Substitutions in a minibinder against a Paenibacillus DUF4912 protein

The target is a DUF4912 domain-containing protein from Paenibacillus.

Target sequence: MHAAISGQLVIADRVTDNYEARAHCIQNVRNVVHIRTFPSVTLFYLWAKVLFYGTDHGVVWIKVYDADHQTVWEKKCEGLVNKRVSPAPAGLDMAFQPRFVVHEEGLFHFVMTDADGETLAHYPLYIASLDPS

Starting minibinder sequence: MFQVIDVPELEASLLILVADLIEEAEENDPRALAEEYKKKGLTFDYLSLKKALEEGGSLYVYYGDFKYEIAIDLENRTASAVRKGKRQ

Co-folded model of the target and the binder:
């Protein structure tokens, strides 16, 4: 059985619009981000894709969890509708700048769920200390 | 005698506000942002903000009773805050 909605997440240094190409530019996809001084706030981008199968609207949640499973950022995306023109696959792309404070190095989890809490995407990002003390 | 303030909560609030400022500065005039953020309790020189966003580096701000040095790391896409002293 197909899920009604699927998703993808990417962490990058920057996401911009290319209006001539009708596309997003995703610059420098990251698996690790280095921090010189804690605490620091994040300034990178989160790119999200939502695909619709058999529906024309939806709701998703995007949440960020720290290594201790505490939610440090969240966004409810309501009223999502298809933004594409046939024959492109139905859905939409979004960009966010999740803002949260990092107190120590560790593995962070960016998670997209549907309204029922079913996971649609998961992106792990390690945030590392640059300077050993 | 002095009163001890919970620094971690104040610094976290400051850092979130700074992140909002940096995001808005990508689309808005730094001078107008300086006036807006002053109402939110964050005071800074708008020319210093412009320079820090273009080159990275430090921006000095006043928040609450304290002066802070904000270091913007353009390469690693983070910002940090270090308390530098009391405002007055």

Every structure and every effect on binding described here was predicted by computer, not measured.

The first variant carried Ile16→Leu in the binder's first helix, where isoleucine had rested against the target's Phe100 and Val101. Predicted affinity rose, and the variant became the current lead. Leucine kept only the Val101 contact. Elsewhere, the backbone of binder Glu75 gained a hydrogen bond to target Arg30, while binder Asp73 lost its salt bridge to Arg36. Leucine's greater preference for helices may have helped.

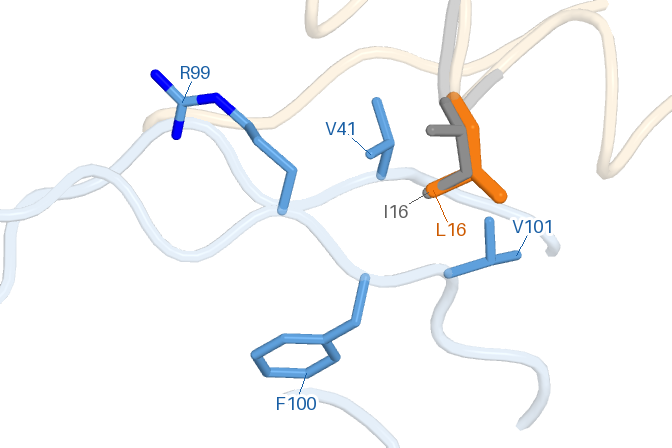
Ile16→Leu near target Phe100 and Val101, with the old side chain gray, the new one orange and target residues blue. In every panel, a dashed line is a polar contact in that particular model; the description keeps to bonds found in a majority of the models.

Next came Arg77→Asn + Thr78→Met in the binder's third strand. Arginine had contacted target Asp13, Leu43 and Phe44, close to the like charge of Arg14, and threonine had touched Ile35. Predicted affinity increased sharply, and both were kept. Asparagine hydrogen-bonded to Asp13 and preserved the backbone pairing with Leu43, while methionine reached Val33, Ile35, Val41, Thr42 and Phe44. Relief of charge repulsion and fuller hydrophobic packing are both plausible causes, but neither was tested alone.

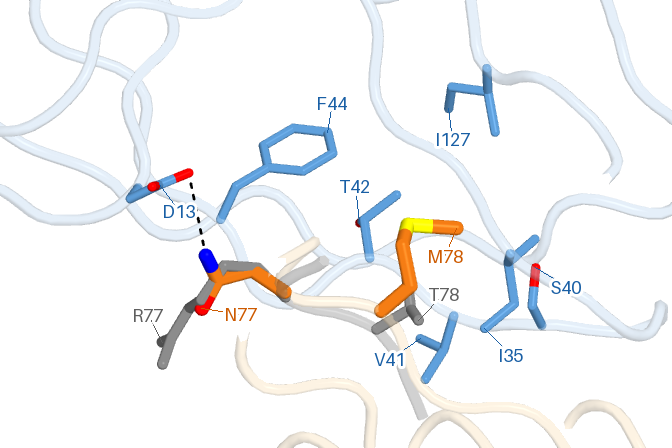
Arg77→Asn + Thr78→Met with target Asp13, Ile35, Val41, Thr42 and Phe44.

Farther along that strand, Ala81→Tyr replaced a residue whose backbone hydrogen-bonded to that of target Pro39. The variant scored far below the current lead and was dropped. Tyrosine leaned on Pro39, but the backbone bond disappeared, as did packing by binder Ser80 and Val82. In this setting, the ring may have displaced the end of the strand.

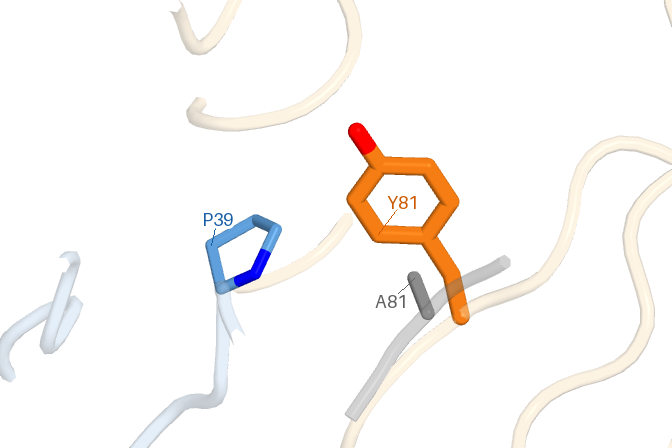
Ala81→Tyr beside target Pro39.

Ala12→Pro altered a helix residue that lay against target Val101. It was computed to be strongly unfavorable and was discarded. No reliable bound arrangement emerged. Proline lacks a backbone amide hydrogen and probably distorted the helix where it met the target.

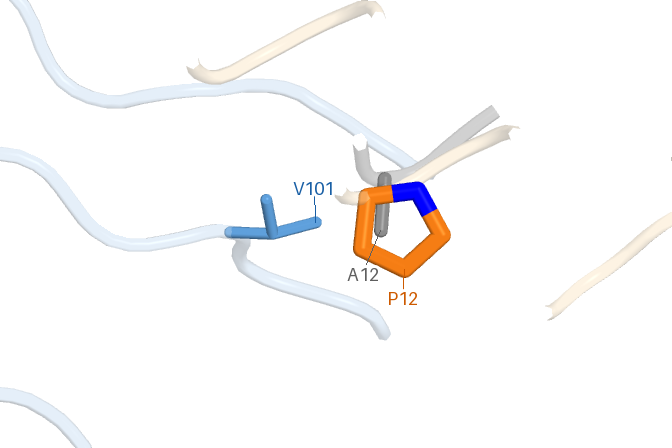
Ala12→Pro near target Val101.

Ser80→Gly removed a strand side chain that touched target Ile35, Thr37 and Ser40. Predicted affinity held about steady, so serine stayed. Glycine only grazed the target, suggesting that serine's packing contributed little.

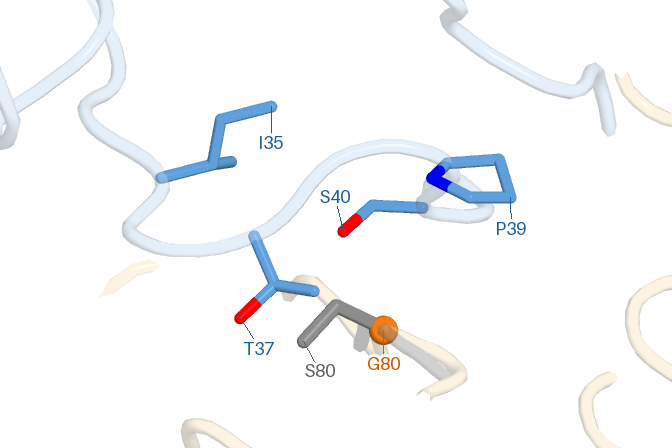
Ser80→Gly with target Ile35, Thr37, Pro39 and Ser40.

Pro8→Ser changed a binder loop residue that had no lasting contact with the target. The variant ranked level with the current lead and was not kept. Serine made no lasting contact either, which likely explains the indifference.

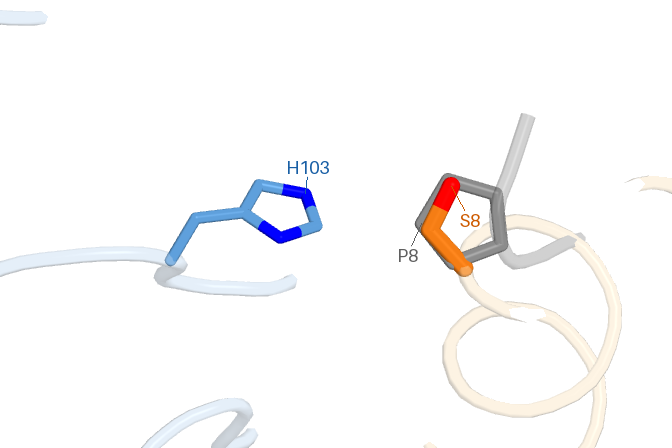
Pro8→Ser with target His103.

In the helix, Asp20→Gln neutralized another residue without a persistent partner on the target. Predicted affinity was essentially unchanged, and aspartate remained. Glutamine also found no partner, so the charge here seemed to matter little.

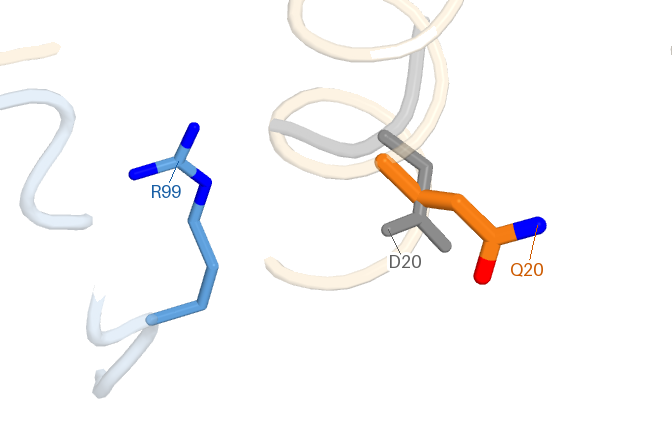
Asp20→Gln with target Arg99.

Ser13→Glu + Ala81→Tyr combined a helix position lacking regular target contact with the alanine whose backbone bonded to target Pro39. Predicted affinity fell steeply, and the pair was set aside. The binder's new glutamate engaged nothing consistently, and tyrosine again cost the backbone bond. The resemblance to Ala81→Tyr alone pointed to tyrosine as the cause.

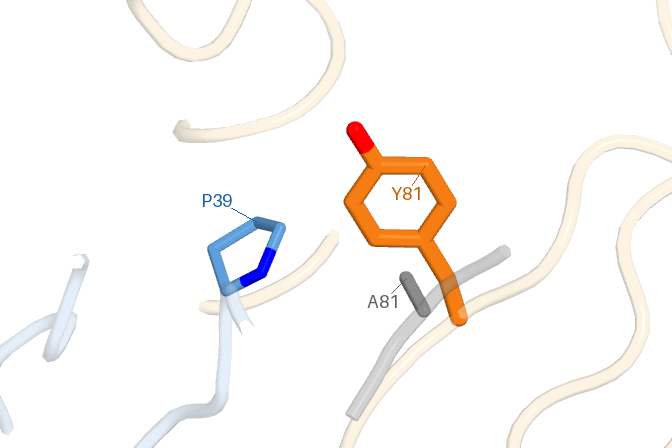
Ala81→Tyr, from the variant with Ser13→Glu, beside target Pro39.

Glu11→Val + Ala81→Tyr changed two residues that both met target Pro39, the helix glutamate by packing and the strand alanine through its backbone. This variant scored above the current lead and replaced it. Both new side chains packed against Pro39, and this time Tyr81 kept the backbone bond and added another to target Thr37. Since tyrosine alone had ranked far worse, Val11 made the difference between those two variants. Perhaps the smaller, nonpolar valine let the ring settle without disturbing the strand. Valine was never tested without tyrosine.

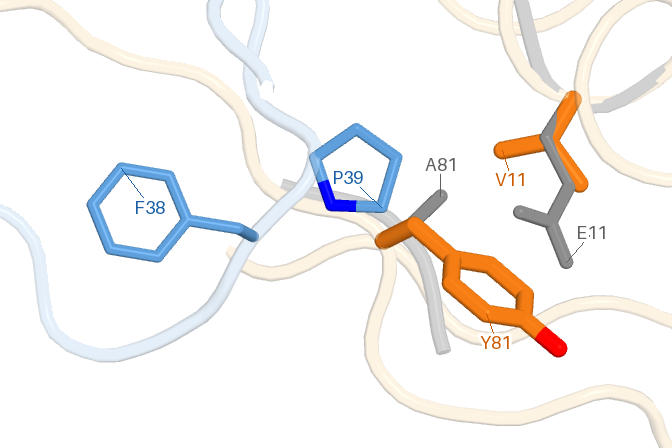
Glu11→Val + Ala81→Tyr beside target Phe38 and Pro39.

Ser80→Gly was then tried in the new lead, where serine hydrogen-bonded to the backbone of target Thr37. Predicted affinity hardly moved, and serine was retained. Glycine made only glancing contact, so this side-chain bond appeared dispensable.

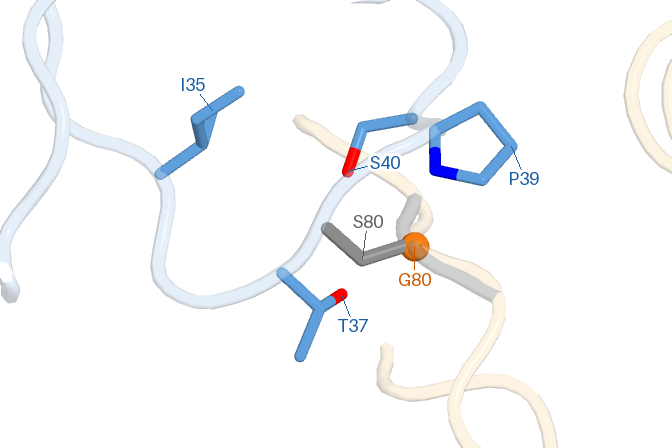
Ser80→Gly in the Tyr81 background, with target Thr37, Pro39 and Ser40.

Glu23→Asp shortened a helix residue that packed against target Gln97 and formed a salt bridge with Arg99. The substitution was computed to be favorable and joined the current lead. Aspartate kept the salt bridge and hydrogen-bonded to Gln97. The shorter side chain may have placed its carboxylate well for both partners while giving up less flexibility.

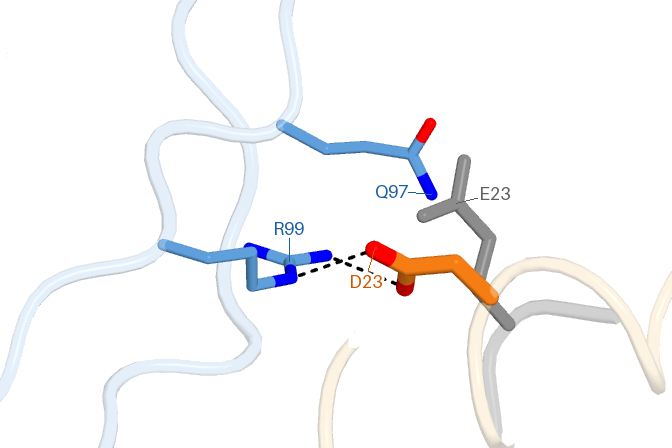
Glu23→Asp with target Gln97 and Arg99.

Phe2→Tyr + Glu26→Asp paired a binder loop residue that had no stable target contact with a helix glutamate bonded to target Arg14 and Tyr45. Predicted affinity decreased markedly, and neither was adopted. The complex could not be modelled with confidence. Aspartate may have been too short to reach those partners, although an effect of Tyr2 could not be excluded.

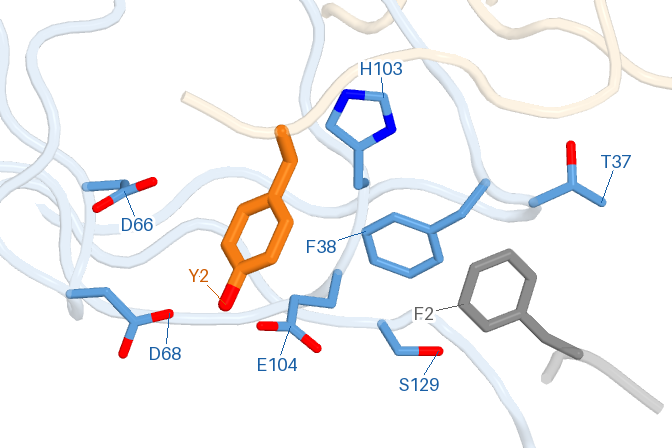
Phe2→Tyr, from the variant with Glu26→Asp, overlaid on the earlier design's pose with target Thr37, Phe38 and His103.

Asn76→Ile + Ala79→Ser involved a loop asparagine that hydrogen-bonded to the backbone of target His34, and a strand alanine that paired with Val41 and touched Leu43. The variant ranked much worse and went no further. Isoleucine still touched His34 but could not make the hydrogen bond, and serine lost the backbone pairing. Either change could have loosened the strand, and their effects were not separated.

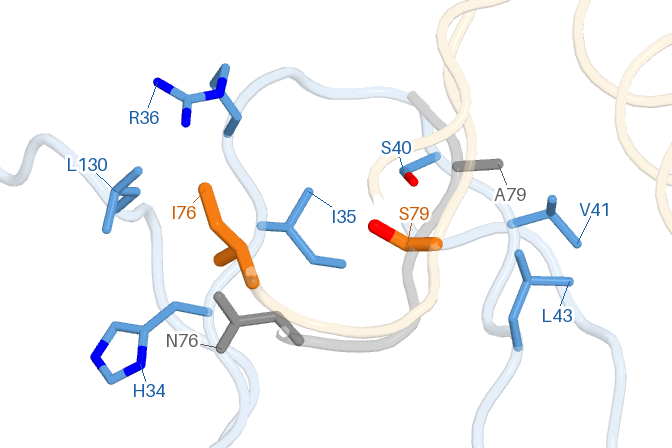
Asn76→Ile + Ala79→Ser with target His34, Val41 and Leu43.

Ala79→Thr + Tyr81→Leu replaced the same alanine, next to target Val41 and Leu43, along with the tyrosine lying on Pro39. It scored well below the current lead, which stood. The backbone bonds survived, but leucine no longer packed on Pro39. Threonine pressed against Val41, while binder Ala19 lost contact with Val41 and Leu15 with Val101. Crowding of the helix by threonine, loss of the ring, or both may have been responsible.

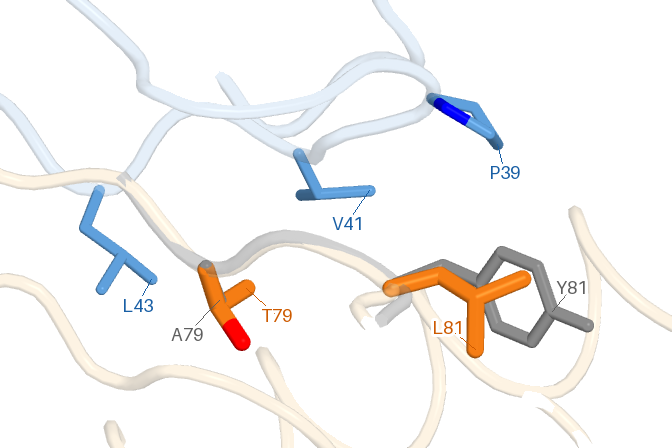
Ala79→Thr + Tyr81→Leu with target Pro39, Val41 and Leu43.

Asp23→Tyr + Glu26→Leu exchanged two helix acids, the first bonded to target Gln97 and Arg99, the second to Arg14 and Tyr45. Predicted affinity fell, and the acids stayed. Tyrosine packed widely and hydrogen-bonded to the backbone of target Leu43 and Phe44, whereas leucine scarcely reached the target. Binder Asp20 picked up a salt bridge to Arg99, but the new contacts apparently did not make up for those lost.

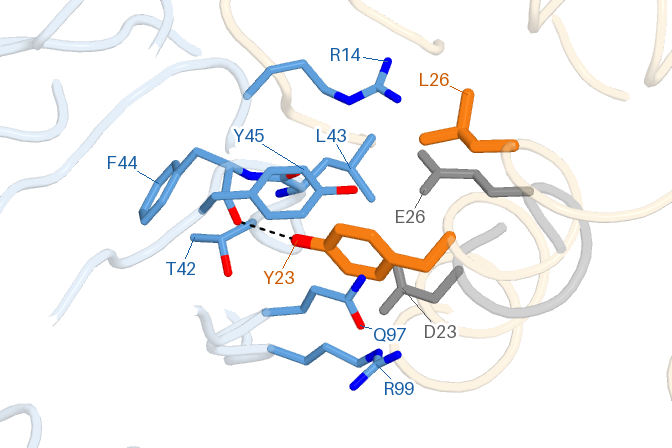
Asp23→Tyr + Glu26→Leu with target Arg14, Leu43, Tyr45, Gln97 and Arg99.

Phe2→His + Leu15→Arg changed the same loop phenylalanine, which had no steady partner, and a helix leucine nestled against target Pro39, Ser40, Val41 and Val101. The pair was computed to be highly unfavorable and was not carried forward. It gave no dependable model of the complex. Forcing a charge into that largely hydrophobic patch was a likely cause, though His2 may have contributed.

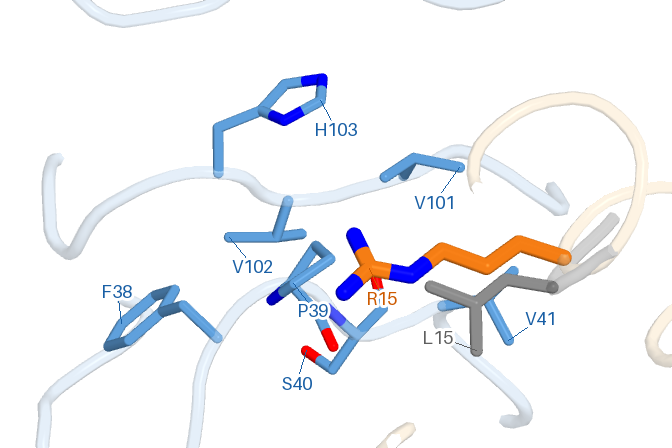
Leu15→Arg, from the variant with Phe2→His, overlaid on the earlier design's pose with target Pro39, Ser40, Val41 and Val101.

The best design overall carried Glu11→Val + Ile16→Leu + Glu23→Asp + Arg77→Asn + Thr78→Met + Ala81→Tyr. It scored far above the starting minibinder, with a confidently predicted interface.

Final sequence: MFQVIDVPELVASLLLLVADLIDEAEENDPRALAEEYKKKGLTFDYLSLKKALEEGGSLYVYYGDFKYEIAIDLENNMASYVRKGKRQ

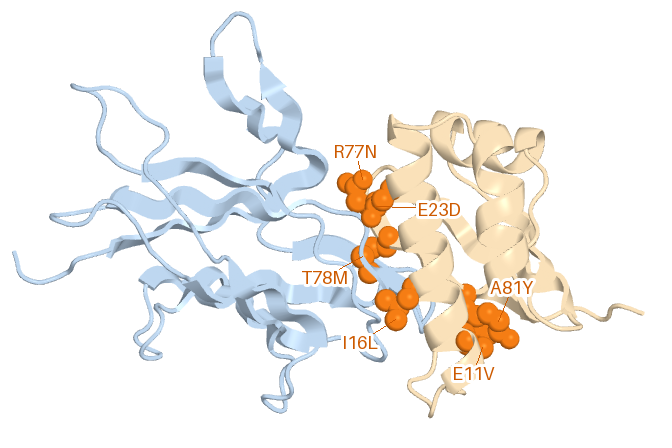
The final complex, with the target pale blue, the binder pale orange and side chains that differ from the start as orange spheres.

For this target, the predictions favor a binder strand whose residues 77, 79 and 81 pair through their backbones with target Leu43, Val41 and Pro39. On the binder, they favor hydrogen-bonding asparagines at 76 and 77, a long hydrophobic side chain at 78, a small alanine at 79, and Tyr81 accompanied by Val11. The helix scored best with nonpolar residues at 11, 12, 15 and 16 covering target Pro39, Val41 and Val101, and with Asp23 and Glu26 meeting target Arg99 and Arg14. Binder positions 8, 20 and 80 tolerated the substitutions tried. The predictions argue against proline at 12 and against Tyr81 while Glu11 remains. Less certainly, because these were tested in pairs, they discourage a positive charge at 15 or 77, a larger or polar residue at 79, and a shorter or uncharged one at 26.